The target is RelE, the mRNA-degrading endonuclease of the RelBE toxin-antitoxin system.

Target sequence: MSDAFELGTAPPARRAISERLPPDIAAAAVEFITGPLLANPHRVGKALTEELTGVYSARLATNWRILYEIDEINRVVIVLDIRHRSSAYRSR

Starting antibody Fv, numbered sequentially along its heavy (H:) and light (L:) chains: VH: QVQLVQSGAEVKKPGASVKVSCKASGYGSDFAHIHWVRQAPGQGLEWMGYIALGSGRTKYNEKFKGKATMTSDTSASTAYMELSSLRSDDTAVYYCARPSLGTRAFAYWGQGTTVTVSS VL: DIVMTQSPSTLSASVGDRVTITCKASQSIYNYLAWYQQKPGKAPKLLISDASTLESGVPSRFSGSGSGTEFTLTISSLQPDDFATYFCQQYYYQRRTFGQGTKLEIK

Predicted complex (target, then binder):
């Protein structure tokens, strides 16, 4: 049986939660990234391709996307950013 | 307002067992990984393992397998650690601790539970 | 296990001194290193994460540096509140290990 995944966050994700997101979206994001995302990070999102290869995307409500990486060796899910769907997959 | 509140001090005889609790409250508590850290008198800090509150999944430091059993009550956001077959060298302060959203370092600590094992 | 070795084990200093505590890891832990302060009878308090990131509410006289295998905690001007034991900790792996501690005493 594999170890549980731990949560990591990059600075853009932390700023999104603390500042940029509407309060109800920020609360939903925290619930998702601490719970379902860690329970099954491969299932709750899909792998991206091309210049975003190695990044996964999961839906958060209709208009938001959680971008993350999975470190299988250390069992860490690293949330990179939380973006509005209209700009979610831009590399910068 | 993340807070970890532990159960009170225990005095036990060799051979007994003890169960320490750690109640988590505040942001992110429902799914927190609760780590247990031991500090023997006058000694350093020693990681014992963790339990993930949401799933009940555990990871143990091999040194404490068979000695420590970690369980949880998810509805109460409470982690438990039971120490069995107590010996005098199990005398220590036992802390619970958890990461924050911003770091996997232990941003939050319980106040500690002193367990004294004496004949 | 990643062995974390602190030096010195005990450090005597006066208020106003600049003090430096070092921590060496037995293999690279990149920047996954924390520093904690612990006063007698109290739980440890996180001071620095990711080798150099100062935690909220921690006085700016504390700083951390290093990466890979060698790390330092520096107190630029020692205050009375800073007499305590300091621990480093790696969290590169889920299995954490701590340094043995450095006791900072008043001279």
């Amino acid at each position: 049986m594999s170890d549980a995944f731990e949560l990591g966050t990059a600075p853009p994700a932390r700023r999104a939660i603390s500042e940029r997101l509407p309060p109800d979206i920020a609360a939903a994001a925290v619930e998702f990234i601490t719970g379902p995302l860690l329970a099954n990070p491969h299932r709750v999102g899909k792998a991206l391709t091309e210049e975003l290869t190695g990044v996964y995307s999961a839906r958060l409500a209709t208009n938001w996307r959680i971008l993350y990486e999975i470190d299988e060796i250390n069992r860490v899910v690293i949330v990179l950013d939380i973006r509005h769907r209209s700009s979610a997959y831009r590399s910068r | 307002q993340v807070q970890l509140v532990q159960s009170g001090a225990e005095v036990k005889k060799p051979g007994a067992s003890v169960k320490v609790s750690c109640k988590a409250s505040g942001y992110g508590s429902d799914f927190a990984h609760i780590h247990w850290v031991r500090q023997a008198p006058g000694q350093g800090l020693e990681w014992m393992g963790y339990i993930a509150l949401g799933s009940g999944r555990t990871k143990y430091n091999e040194k404490f397998k068979g000695k420590a059993t970690m369980t949880s009550d998810t509805s109460a956001s409470t982690a438990y650690m039971e120490l069995s077959s107590l010996r005098s060298d199990d005398t220590a302060v036992y802390y619970c601790a958890r990461p924050s959203l911003g770091t996997r370092a232990f941003a939050y600590w319980g106040q500690g539970t002193t367990v004294t094992v004496s004949s | 296990d990643i062995v974390m070795t602190q030096s010195p084990s005990t450090l005597s200093a006066s208020v106003g001194d600049r003090v430096t505590i070092t921590c060496k890891a037995s293999q690279s832990i990149y920047n996954y290193l924390a520093w904690y302060q612990q006063k007698p009878g109290k739980a440890p308090k996180l001071l620095i994460s990711d080798a150099s990131t100062l935690e909220s509410g921690v006085p700016s006289r504390f700083s951390g540096s290093g990466s890979g295998t060698e790390f330092t905690l520096t107190i630029s001007s020692l205050q009375p509140d800073d007499f305590a034991t300091y621990f480093c900790q790696q969290y590169y792996y889920q299995r954490r290990t701590f340094g043995q501690g450095t006791k900072l005493e008043i001279k």

All structures and shifts in binding described here are predictions, not measurements.

## Mutant 1: L:Q94R

Problem: What does L:Q94R, a longer, positively charged side chain in CDR-L3, do to the starting design?

Solution: It ranks far lower. The glutamine hydrogen-bonds to the backbone of RelE's A4 and R75 and rests against E6. Arginine cannot be placed reliably, but losing that polar fit is a plausible cost. The starting design remains the parent sequence.

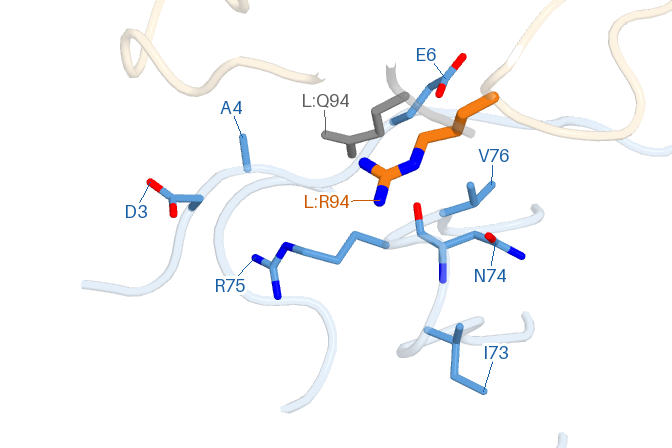
L:Q94R near RelE's A4, E6 and R75, with the old side chain gray, the new one orange and target residues blue. Dashes in these pictures mark polar contacts in a single prediction; the text follows the consensus of the predictions, so the two can differ.

## Mutant 2: L:Y92D

Problem: How does L:Y92D, trading a CDR-L3 ring for a small acid, fare?

Solution: Computed binding goes down sharply. The tyrosine lies against RelE's N74. The mutant's pose is uncertain, though aspartate probably cannot supply the ring's broad packing surface.

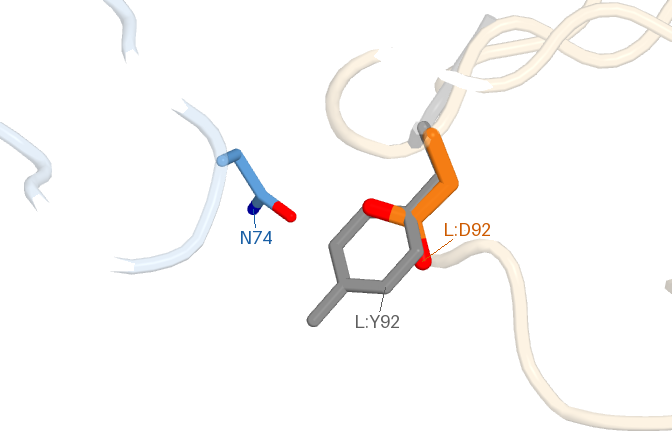
L:Y92D beside RelE's N74, overlaid on the parent's pose.

## Mutant 3: H:K59G

Problem: What happens when H:K59G removes a side chain from CDR-H2?

Solution: The mutant is expected to be a much weaker binder. The lysine packs against RelE's D3 and forms a salt bridge with it. No dependable pose emerges with glycine, which has no charge to offer that acid.

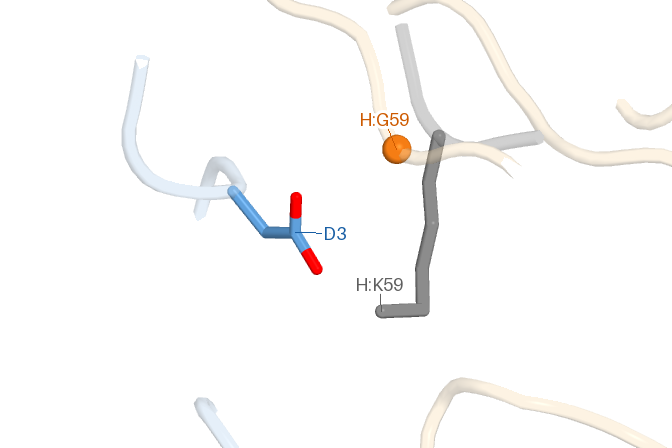
H:K59G beside RelE's D3.

## Mutant 4: L:Q94A

Problem: Where does a small side chain in CDR-L3, L:Q94A, leave the design?

Solution: It scores far below the parent sequence. Its contacts are unresolved, but a methyl group cannot make glutamine's hydrogen bonds to the backbone of RelE's A4 and R75, which may explain the drop.

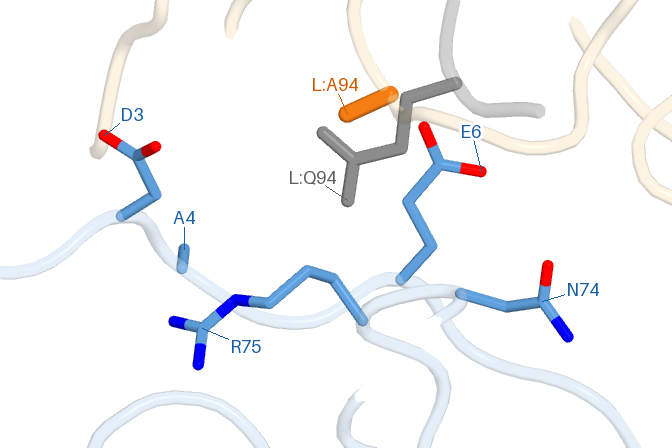
L:Q94A near RelE's A4, E6 and R75.

## Mutant 5: H:Y50F

Problem: H:Y50F keeps a CDR-H2 ring and removes its hydroxyl. What follows?

Solution: The mutant ranks far worse. The tyrosine both touches RelE's A4 and hydrogen-bonds to its backbone. Phenylalanine gives no trustworthy pose, suggesting that the hydroxyl helps seat the antibody.

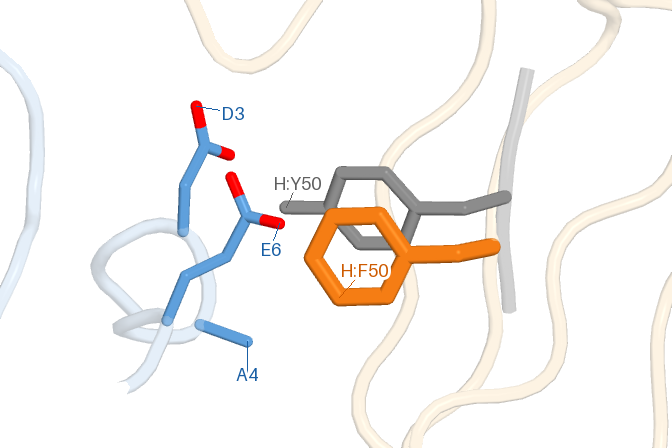
H:Y50F near RelE's D3, A4 and E6.

## Mutant 6: H:F31N

Problem: How does H:F31N, trading a CDR-H1 ring for a small amide, fare?

Solution: It ranks higher and becomes the parent sequence. Asparagine sits against RelE's T34 and G35, as phenylalanine does, while H:H33 loses its hydrogen bond to the backbone of RelE's F5. A polar group may suit this helix surface better, but these contacts do not clearly explain the gain.

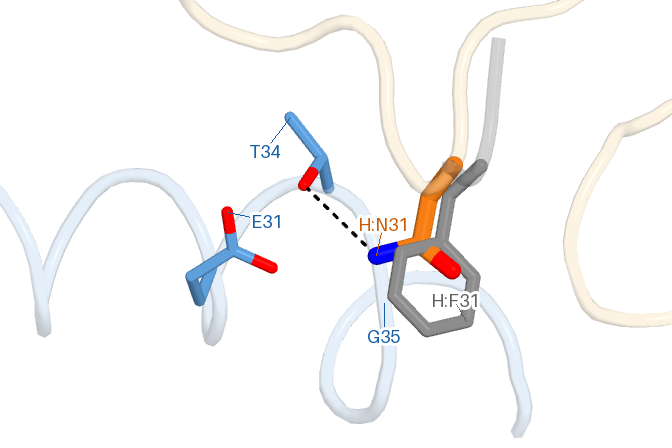
H:F31N near RelE's E31, T34 and G35.

## Mutant 7: H:A52Y

Problem: What does the added bulk of H:A52Y do in CDR-H2?

Solution: Computed binding goes up, and the change is kept. Alanine makes no lasting contact, whereas tyrosine reaches RelE's A4 and L38 and hydrogen-bonds to the backbone of T34 and G35. It seems to fill unused space while anchoring its hydroxyl. Elsewhere, H:H33 regains its bond to RelE's F5, and H:R57 touches RelE's M1.

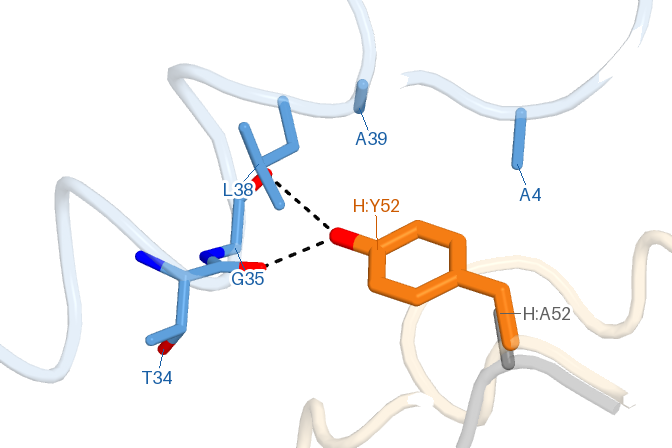
H:A52Y among RelE's A4, T34, G35 and L38.

## Mutant 8: L:Q94Y

Problem: What comes of putting a tyrosine into CDR-L3 with L:Q94Y?

Solution: The mutant ranks much lower. The ring's placement is uncertain. Although tyrosine can hydrogen-bond, it probably cannot match the geometry of glutamine's amide against the backbone of RelE's A4 and R75.

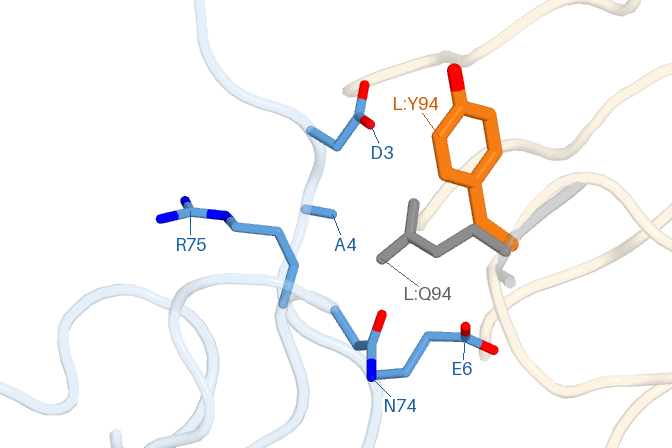
L:Q94Y near RelE's A4, E6 and R75, overlaid on the parent's pose.

## Mutant 9: H:R104Q

Problem: H:R104Q makes a charged CDR-H3 position neutral. What is the effect?

Solution: Computed binding goes down steeply. The arginine lies along RelE's E6, L7 and V76 and forms a salt bridge with E6. Glutamine has no settled pose, and likely gives up both reach and charge pairing.

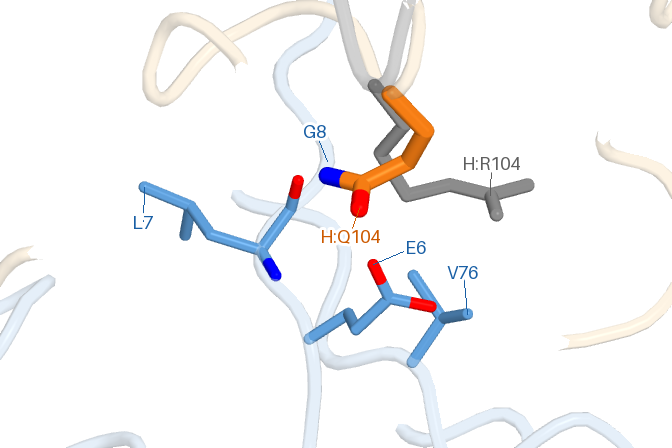
H:R104Q near RelE's E6, L7 and V76, overlaid on the parent's pose.

## Mutant 10: L:Q94R in a new background

Problem: How does L:Q94R fare now that the parent sequence carries H:F31N and H:A52Y?

Solution: Again it ranks far worse, with no reliable pose. The heavy-chain changes apparently cannot make up for glutamine's bonds to the RelE backbone.

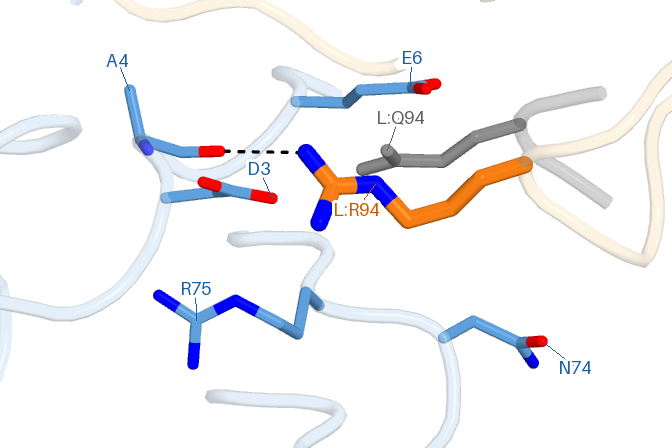
L:Q94R near RelE's D3, A4, E6 and R75.

## Mutant 11: H:Y52G and H:L101F

Problem: What happens when H:Y52G in CDR-H2 is paired with H:L101F in CDR-H3?

Solution: The pair scores below the parent sequence. Phenylalanine keeps leucine's backbone hydrogen bond to RelE's T9 and extends its packing from V30 to L7, T9, R14, I17 and I33 as well. Glycine, however, loses the tyrosine's contacts. H:H33 and H:Y50 also lose their bonds to the target backbone, and H:H33 leaves RelE's E6. The losses may outweigh the new packing, but neither change is tested alone.

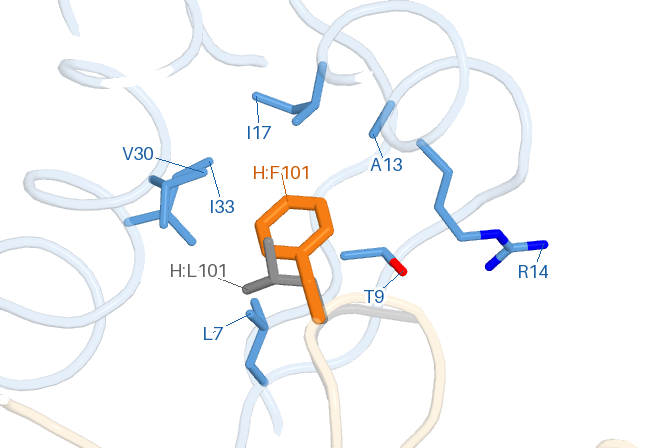
H:L101F among RelE's L7, T9, R14, I17, V30 and I33.

## Mutant 12: H:R57H and L:Q94S

Problem: How do two shorter side chains, H:R57H in CDR-H2 and L:Q94S in CDR-L3, fare together?

Solution: This mutant is expected to be a far weaker binder. In the parent sequence, H:R57 touches RelE's M1 and hydrogen-bonds to the backbone of S2, though it sits near the like-charged R75. The new contacts are uncertain. Losing L:Q94 could be enough, judging by its other replacements, so the histidine's effect is unknown.

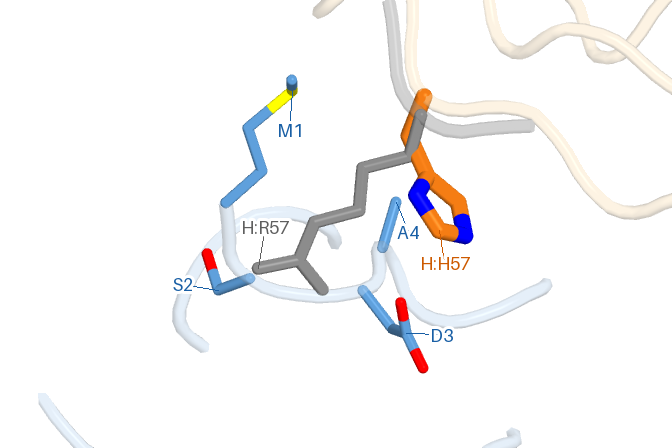
H:R57H near RelE's M1, S2, D3 and A4.

## Mutant 13: L:R96N

Problem: What does L:R96N, a short neutral amide in CDR-L3, do?

Solution: It ranks far lower. Like H:R104, this arginine forms a salt bridge with RelE's E6. Asparagine cannot be positioned with confidence, and the missing charge is the likely cause of the drop.

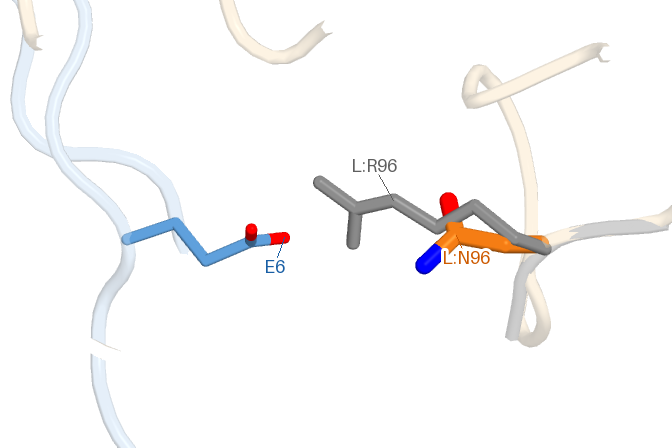
L:R96N beside RelE's E6, overlaid on the parent's pose.

## Mutant 14: H:G28T and H:D30K

Problem: Where do H:G28T and the charge reversal H:D30K, both in CDR-H1, leave the design?

Solution: It ranks better, and both changes join the parent sequence. Glycine only grazes RelE's V30, while threonine packs against T34. The aspartate sits near RelE's E31, another acid, and the lysine makes no steady contact. Added packing, relief of repulsion or both could be responsible.

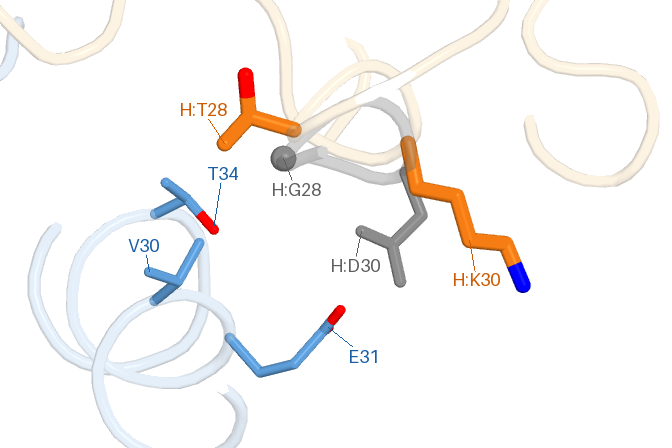
H:G28T and H:D30K near RelE's V30, E31 and T34.

## Mutant 15: H:H33K

Problem: H:H33K in CDR-H1 brings another positive charge toward RelE's E6. What results?

Solution: Computed binding goes down a long way. Lysine keeps the packing against RelE's E6 and adds a salt bridge, but lacks histidine's bond to the F5 backbone. H:Y50 loses hold of RelE's A4, and H:Y52 shifts its backbone partner from RelE's T34 to F5. The new charge pair seems to come at the expense of the surrounding network.

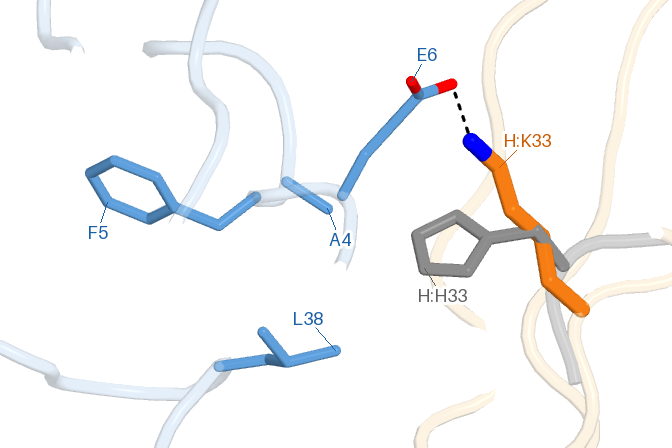
H:H33K near RelE's A4, F5, E6 and L38.

## Mutant 16: H:Y27W and H:H35Y

Problem: What do larger rings in CDR-H1, H:Y27W and H:H35Y, do together?

Solution: The mutant ranks worse. Tryptophan loses the tyrosine's contact with RelE's V30. H:Y35 hydrogen-bonds to RelE's E6, which the histidine only brushes, but H:R104 stops packing there. H:N31 gains contact with RelE's G35 and loses a hydrogen bond to T34. The bulk may unsettle its neighbours, though the two changes cannot be separated.

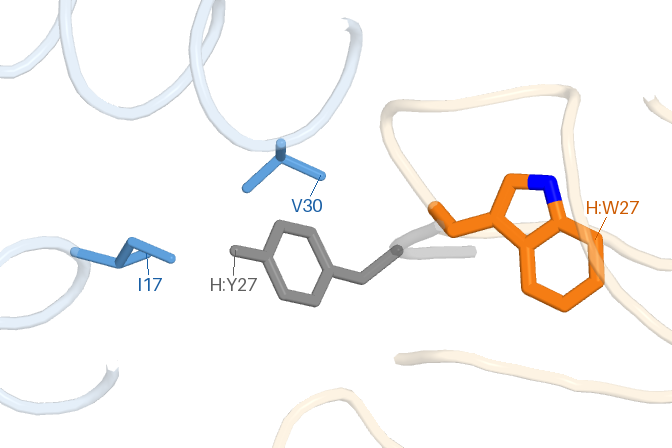
H:Y27W near RelE's I17 and V30.

## Mutant 17: H:G102H

Problem: What happens when H:G102H adds a side chain to CDR-H3?

Solution: It ranks about level with the parent sequence and is not kept. Glycine skims RelE's T9 and R14, and histidine rests against R14. There appears to be room here, with little reward for this contact.

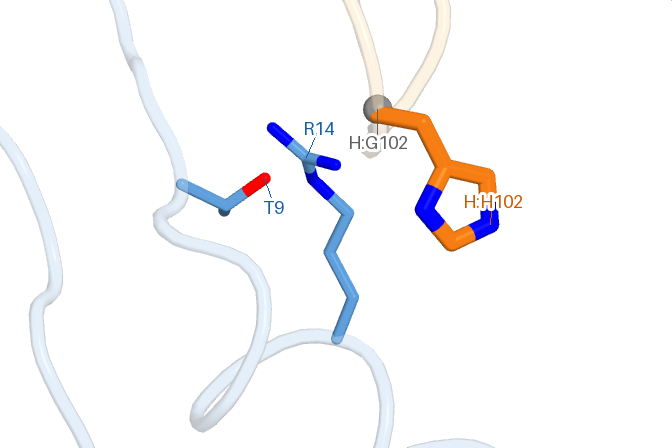
H:G102H near RelE's T9 and R14.

## Mutant 18: H:N31Y and L:Q94R

Problem: How does H:N31Y in CDR-H1 combine with L:Q94R in CDR-L3?

Solution: The pair scores far below the parent sequence. Tyrosine covers RelE's T34 and G35 but lacks asparagine's hydrogen bond to T34. Arginine exchanges glutamine's backbone bonds for a salt bridge with RelE's D3 and packing against N74 and the like-charged R75. Meanwhile H:K59 loses its own bridge to that aspartate, and H:Y50 stops packing against RelE's A4. L:Q94R may account for the drop, given its results alone.

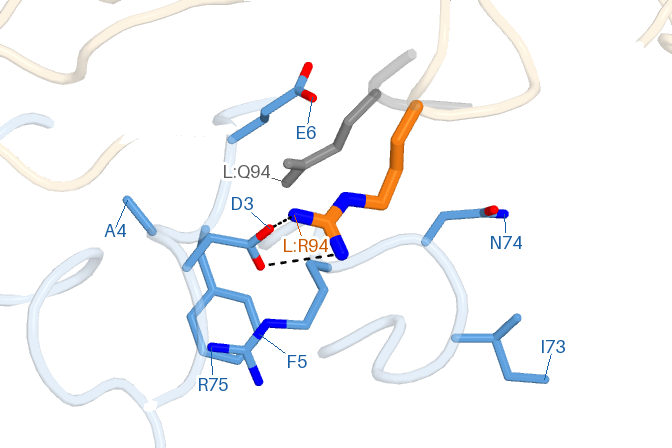
L:Q94R near RelE's D3, A4, N74 and R75.

## What RelE wants from a binder

The best design overall is mutant 14, which carries H:G28T, H:D30K, H:F31N and H:A52Y. It is expected to be a much stronger binder than the starting design.

Final sequence: VH: QVQLVQSGAEVKKPGASVKVSCKASGYTSKNAHIHWVRQAPGQGLEWMGYIYLGSGRTKYNEKFKGKATMTSDTSASTAYMELSSLRSDDTAVYYCARPSLGTRAFAYWGQGTTVTVSS VL: DIVMTQSPSTLSASVGDRVTITCKASQSIYNYLAWYQQKPGKAPKLLISDASTLESGVPSRFSGSGSGTEFTLTISSLQPDDFATYFCQQYYYQRRTFGQGTKLEIK

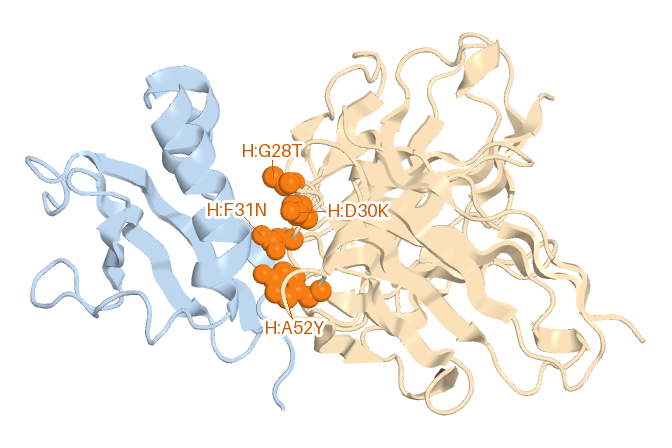
The final complex, with RelE pale blue, the antibody pale orange and side chains that differ from the start as orange spheres.

The predictions favor a precise polar grip on RelE's N-terminal stretch. Its acids call for long, positive side chains: H:K59 for D3, and H:R104 and L:R96 for E6. Its backbone calls for well-placed hydrogen-bonding groups: the hydroxyl of H:Y50, the imidazole of H:H33 and the amide of L:Q94, where every replacement tried ranks far lower. Nearby, the ring of L:Y92 is preferred over a small acid against RelE's N74.

Along RelE's helical surface from V30 to L38, the predictions favor a tyrosine at H:52 that both packs and hydrogen-bonds, and a small amide at H:31. Threonine at H:28 and lysine in place of the acid at H:30 are favored as a pair.

The changes to avoid are those that strip the charges facing RelE's D3 and E6, or that trade away hydrogen bonds to its backbone for new contacts. In these models, mutants that gain a salt bridge or broader packing while disturbing that network still rank lower.